# Designing an antibody Fv against Streptomyces HU-beta

The target is the DNA-binding protein HU-beta from Streptomyces: MRRMDKTGLIEETVRRAGDGGSGPSAEETERVLDALFGTLEHAGVIAEALRRGEPVTVLGFGTFHAEDSRAVLQPGRALNEYITHDLPPDRP

The starting Fv, numbered sequentially along each chain: VH: QVQLVQSGAEVKKPGSSVKVSCKASGYTFTRYSINWVRQAPGQGLEWMGRVIPYNGKTDYAEKFKKRVTITADKSTSTAYMELSSLRSEDTAVYYCAREELFFLGSEYWGQGTLVTVSS VL: EIVLTQSPDFQSVTPKEKVTITCSANSAVEGMYWYQQKPDQSPKLWVHGSSTLESGVPSRFSGSGSGTDFTLTINSLEAEDAATYYCHHISELPETFGGGTKVEIK

Every structure and outcome here comes from computer prediction, not from an assay.

## The CDR-H3 and CDR-L1 loops

What does tyrosine do in place of heavy-chain Phe103? It is predicted to be tolerated, and the starting design remains the current lead. Both rings pack on the target's Arg77 and Ala78. Tyrosine also reaches target Glu81 and forms a hydrogen bond with it, for no evident benefit.

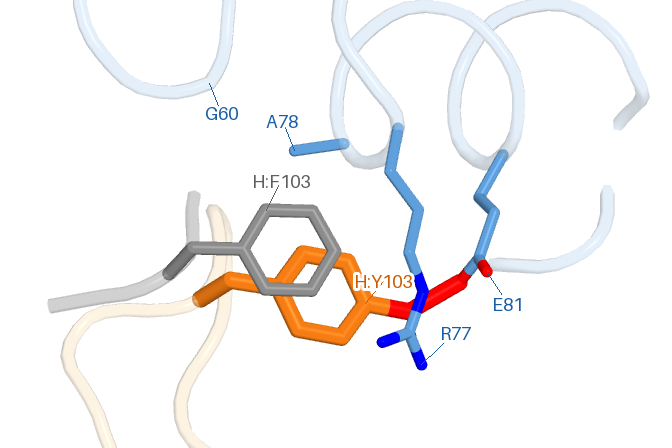
Tyrosine in place of heavy-chain Phe103 near target Arg77, Ala78 and Glu81, with the old side chain gray, the new one orange and the target's residues blue. In every panel, a dashed line is a polar contact in that particular model; the text goes by what most predictions agree on, which may be fewer bonds.

How does phenylalanine fare in place of light-chain Gly31? It comes out far behind in the prediction. The glycine just grazes target Leu59, and the mutant cannot be placed reliably on the target. A ring might seem a good partner for leucine, but there may be no room for it.

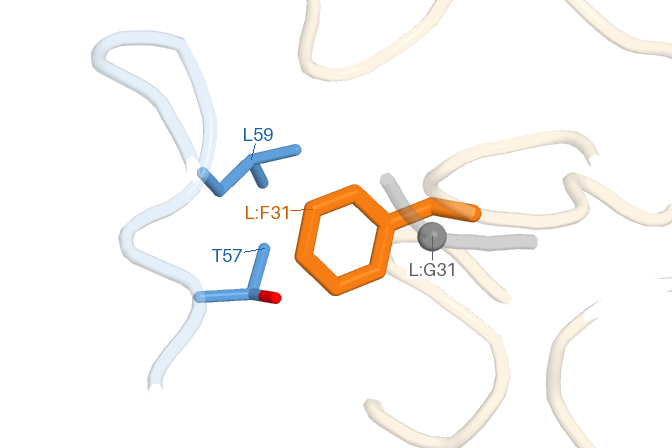
Phenylalanine in place of light-chain Gly31, with target Thr57 and Leu59.

And glutamine in place of light-chain Gly31? This is predicted to be damaging, though less severely, and again the binding arrangement is uncertain. Since an aromatic and a polar side chain both lose, the position probably depends on glycine's small size or backbone freedom.

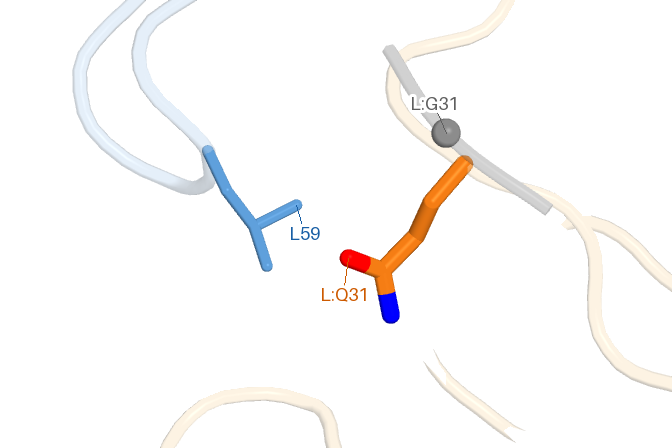
Glutamine in place of light-chain Gly31, with target Leu59.

What happens with aspartate in place of heavy-chain Glu99? The prediction is essentially unchanged, so glutamate stays. The shorter acid keeps the salt bridge to target Arg77, suggesting that charge matters more here than reach.

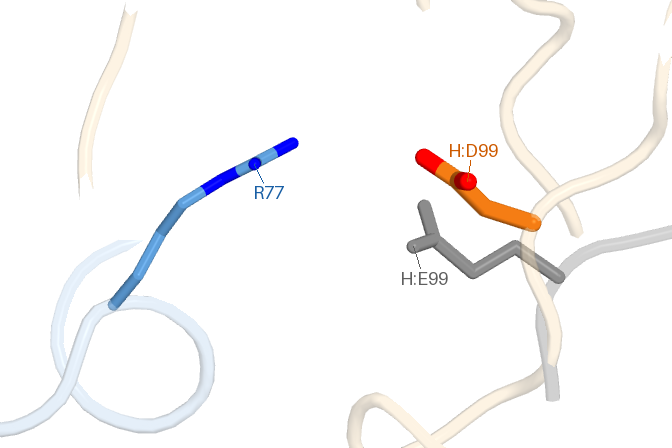
Aspartate in place of heavy-chain Glu99, with target Arg77.

What about phenylalanine in place of light-chain Tyr33? The mutant comes out level with the current lead and is not kept. Tyrosine only brushes target Leu59, whereas phenylalanine packs against it, and heavy-chain Arg31 gains a salt bridge to target Asp90. The hydroxyl appears dispensable.

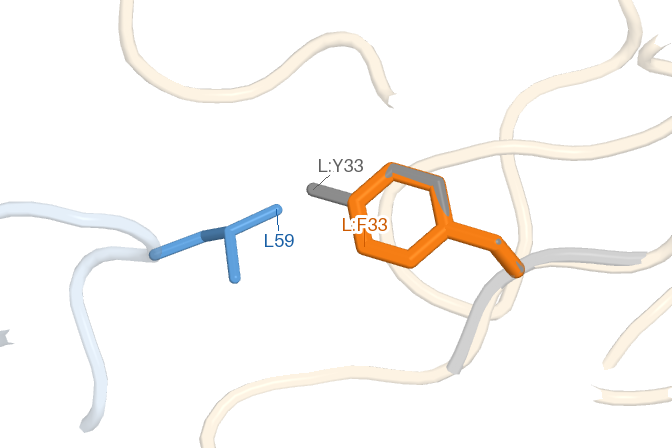
Phenylalanine in place of light-chain Tyr33, with target Leu59.

## Around the edges of the site

How does aspartate do in place of heavy-chain Thr30? It is predicted to be tolerated, without displacing the current lead. Either residue makes only glancing contact with target Pro88, so the added charge seems to find no partner.

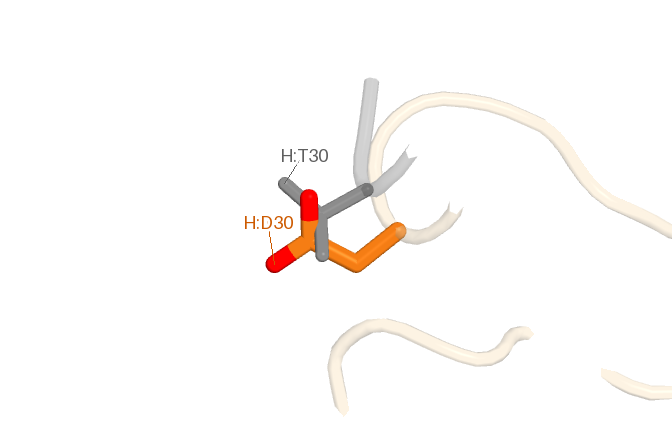
Aspartate in place of heavy-chain Thr30, with no target residue near enough to be drawn.

What follows from arginine in place of Tyr33, leucine in place of Gly49 and threonine in place of Ser91, all in the light chain? Together they are predicted to be severely damaging. Originally, Tyr33 and Gly49 lightly touch target Leu59, and Ser91 lightly touches target Arg77. The mutant has no dependable modelled position. Charge or bulk beside the leucine could be responsible, but this mutant cannot separate the substitutions.

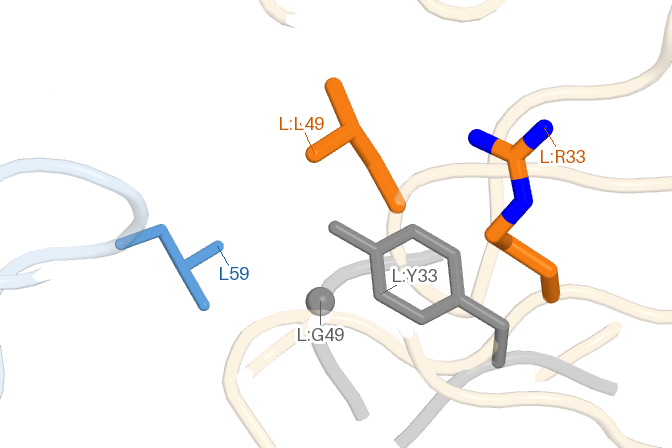
Leucine in place of light-chain Gly49 and arginine in place of light-chain Tyr33, with target Leu59.

## The surface around target Arg77 and Asp86

How does a mutant fare with lysine in place of heavy-chain Arg50, isoleucine in place of heavy-chain Leu101 and alanine in place of light-chain Ser91? It comes out behind in the prediction. Arg50 forms a salt bridge with target Glu81 while lying near the like-charged target Arg77. Leu101 skims target Leu87 and Asp90, and Ser91 skims target Arg77. Each substitution is chemically conservative, yet the mutant's placement is too uncertain to show which contacts survive.

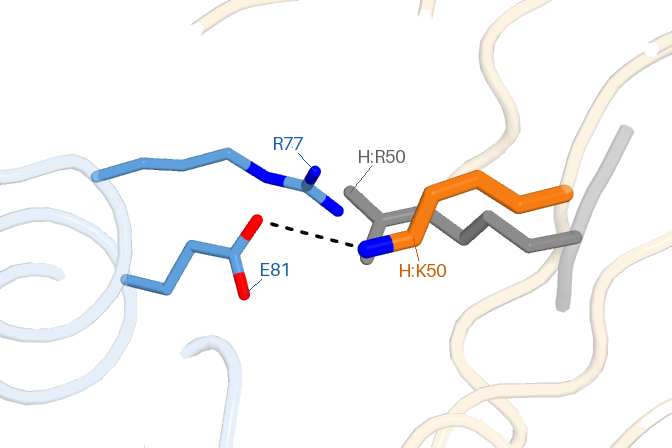
Lysine in place of heavy-chain Arg50, with target Arg77 and Glu81.

What about serine in place of heavy-chain Asn55, tryptophan in place of heavy-chain Phe102 and asparagine in place of light-chain Leu93? This combination comes out ahead in the prediction and becomes the current lead.

Asn55 forms a hydrogen bond with target Asp86; serine packs on that residue and bonds to its backbone. Tryptophan keeps the phenylalanine's contacts with target Gly60 and Ala78, and its larger ring extends to Leu79 and Tyr82. Asn93 replaces leucine's packing on target Arg77 with a hydrogen bond. Meanwhile heavy-chain Lys57 switches its salt bridge from target Asp86 to Glu81, heavy-chain Ile52 gains packing on target Leu87, and heavy-chain Asp59 comes near the like-charged Glu81. The gain belongs to the set as a whole.

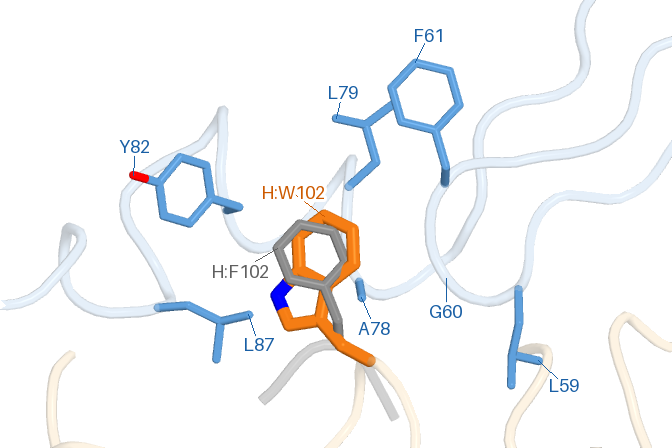
Tryptophan in place of heavy-chain Phe102, with target Gly60, Ala78, Leu79 and Tyr82 among the residues drawn.

What results from valine in place of heavy-chain Ser55, tryptophan in place of heavy-chain Phe103 and aspartate in place of light-chain Gly49? The prediction puts this mutant behind the current lead. Valine still packs on target Asp86 but lacks the hydroxyl for serine's hydrogen bond. Phe103 only grazes target Leu59 in the current lead, while tryptophan lies against target Arg77, Ala78 and Glu81. Asp49 brings a charge against the hydrophobic Leu59. Heavy-chain Lys57 returns its salt bridge to target Asp86, and heavy-chain Ile52 loses target Leu87. Any of these could contribute.

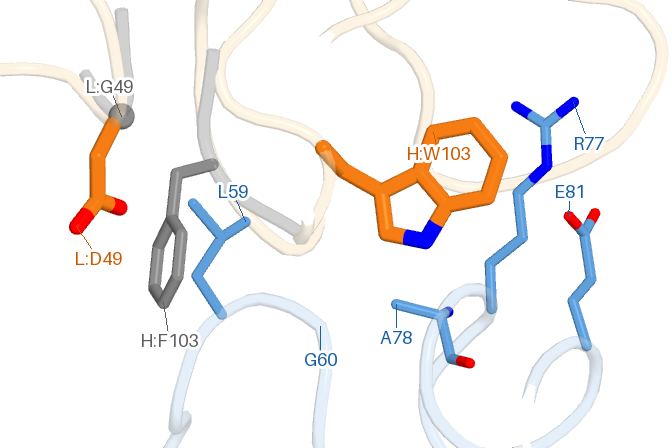
Tryptophan in place of heavy-chain Phe103 and aspartate in place of light-chain Gly49, with target Leu59, Arg77, Ala78 and Glu81.

## The CDR-H3 and CDR-L3 loops

What does tyrosine in place of heavy-chain Phe103 do in the current lead? Here it is predicted to be advantageous, and the mutant takes over as the current lead. Tyrosine packs on target Leu59, which phenylalanine scarcely reaches. In the starting design the same substitution faces target Arg77 and Ala78 and is neutral, so its value seems to depend on where the surrounding residues position the ring.

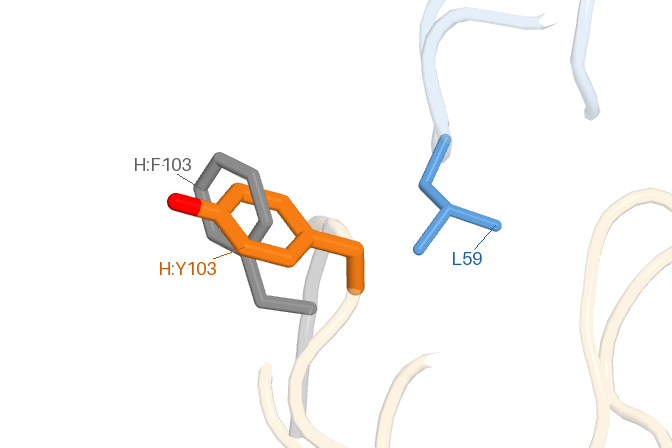
Tyrosine in place of heavy-chain Phe103, with target Leu59.

How does proline fare in place of light-chain Asn93? It comes out behind in the prediction. Proline cannot supply asparagine's hydrogen bond and hardly contacts target Arg77. Heavy-chain Glu99 also loses its salt bridge to that arginine, and heavy-chain Tyr103 its packing on target Leu59, although light-chain Glu30 gains a hydrogen bond to the Arg77 backbone. The rigid proline may disturb the neighboring network.

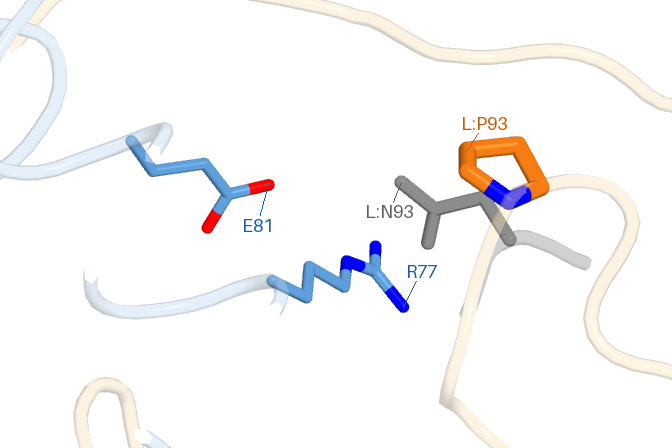
Proline in place of light-chain Asn93, with target Arg77 and Glu81.

And leucine in place of heavy-chain Trp102? The substitution is predicted to be damaging. Tryptophan spans target Gly60, Ala78, Leu79 and Tyr82, whereas leucine retains only Ala78. Being hydrophobic is apparently not enough on a patch this wide.

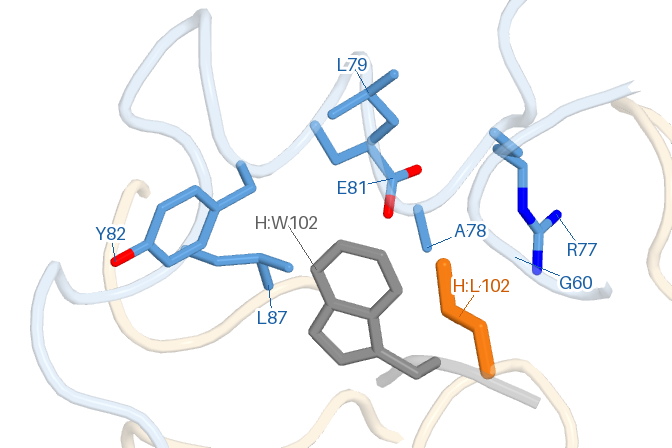
Leucine in place of heavy-chain Trp102, with target Gly60, Ala78, Leu79 and Tyr82 among the residues drawn.

What happens with valine in place of light-chain Glu95? The mutant falls far behind in the prediction. Glutamate both packs on target Arg77 and forms a salt bridge with it; the short, uncharged valine is almost out of reach. The salt bridge between heavy-chain Lys57 and target Glu81 also disappears. The size of the loss suggests that Glu95 anchors the interface.

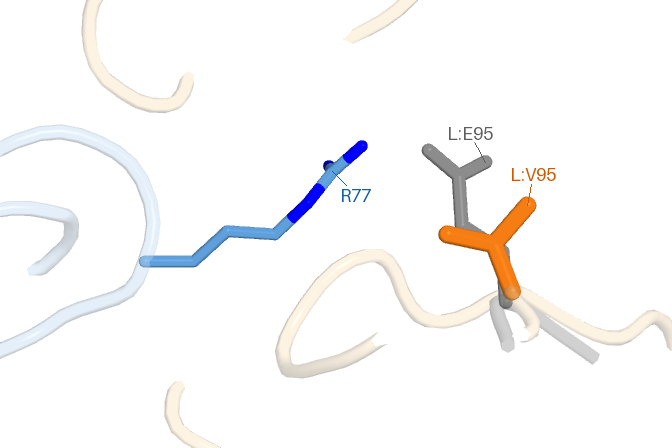
Valine in place of light-chain Glu95, with target Arg77.

What about glycine in place of heavy-chain Leu104? It comes out ahead in the prediction and is carried forward in the current lead. Neither residue makes lasting contact with the target, but heavy-chain Trp102 gains a hydrogen bond to the backbone of target Leu59 and packs on target Phe61. The effect is probably indirect, with a less crowded or more flexible loop letting the tryptophan settle in.

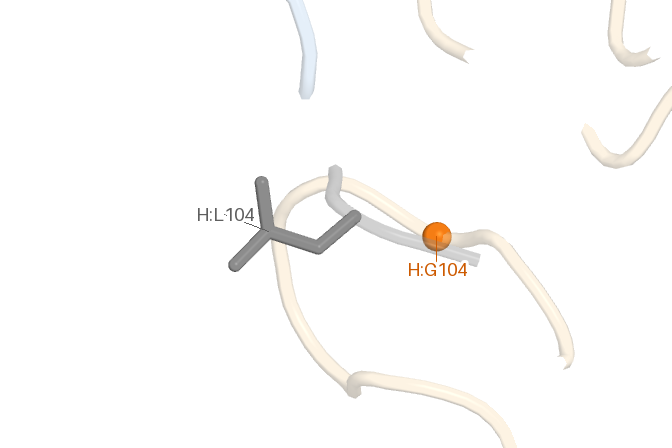
Glycine in place of heavy-chain Leu104, with no target residue near enough to be drawn.

How does phenylalanine do in place of heavy-chain Trp102? This reversion is predicted to be damaging. It keeps target Gly60, Ala78 and Tyr82 and picks up Leu87, but gives up Phe61 and Leu79. Lacking the indole NH, it also loses the hydrogen bond to the Leu59 backbone. With the leucine result, this suggests that tryptophan's breadth matters, perhaps helped by its hydrogen bond.

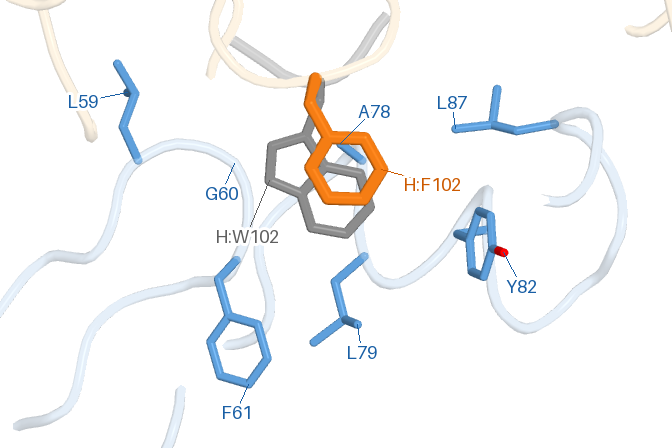
Phenylalanine in place of heavy-chain Trp102, with target Leu59, Phe61, Leu79 and Leu87 among the residues drawn.

## The light chain beside target Leu59

What does arginine in place of light-chain Tyr33 do on its own? It comes out far behind in the prediction. Tyrosine's light touch on target Leu59 gives way to no stable target contact. Heavy-chain Ser55 gains a hydrogen bond to target Asp86, but heavy-chain Arg50 and Tyr54 lose packing on target Arg77 and Pro89, respectively. These contacts do not fully explain so large a drop. Since phenylalanine is tolerated in the starting design, an aromatic ring here may support the neighboring loops.

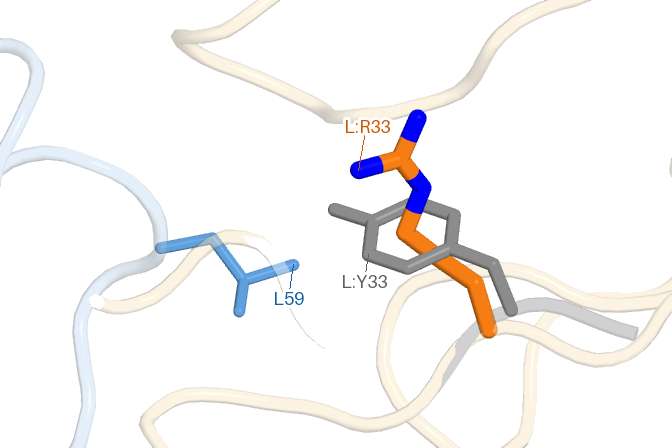
Arginine in place of light-chain Tyr33, with target Leu59.

## What the target wants from a binder

The best design overall carries heavy-chain Ser55, Trp102, Tyr103 and Gly104, with light-chain Asn93: VH: QVQLVQSGAEVKKPGSSVKVSCKASGYTFTRYSINWVRQAPGQGLEWMGRVIPYSGKTDYAEKFKKRVTITADKSTSTAYMELSSLRSEDTAVYYCAREELWYGGSEYWGQGTLVTVSS VL: EIVLTQSPDFQSVTPKEKVTITCSANSAVEGMYWYQQKPDQSPKLWVHGSSTLESGVPSRFSGSGSGTDFTLTINSLEAEDAATYYCHHISENPETFGGGTKVEIK

It comes out far ahead of the starting design in the prediction, with moderate confidence in the modelled interface.

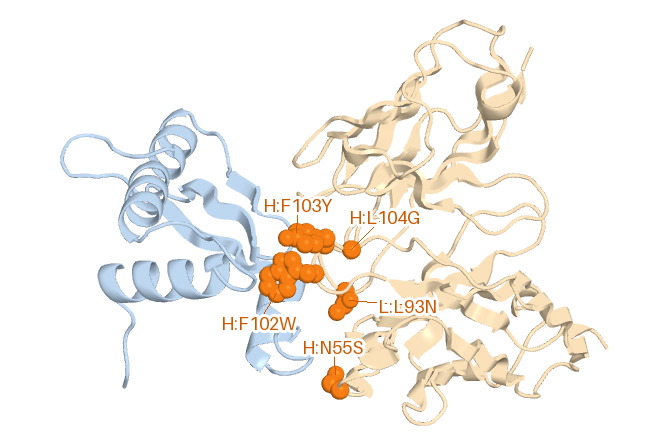
The whole final complex, with the target pale blue, the binder pale orange and side chains that differ from the start as orange spheres.

The predictions favor surrounding target Arg77 with acids and hydrogen-bond partners: light-chain Glu95 above all, heavy-chain Glu99 (aspartate is tolerated in the starting design), light-chain Asn93 and the backbone of light-chain Ile90. For the patch formed by target Gly60, Phe61, Ala78, Leu79 and Tyr82, they favor tryptophan at heavy-chain 102, followed by tyrosine at 103 against target Leu59 and glycine at 104.

In the model, heavy-chain Arg50 and Lys57 pair with target Glu81, while heavy-chain Arg31, Ile52, Tyr54, Ser55 and Leu101 cover the target's Asp86 to Pro89 stretch. None of these is tested alone.

The predictions argue against smaller side chains at heavy-chain 102 and, in the light chain, against replacing Glu95 with valine, proline at 93, arginine in place of the ring at 33, and bulky residues in place of Gly31.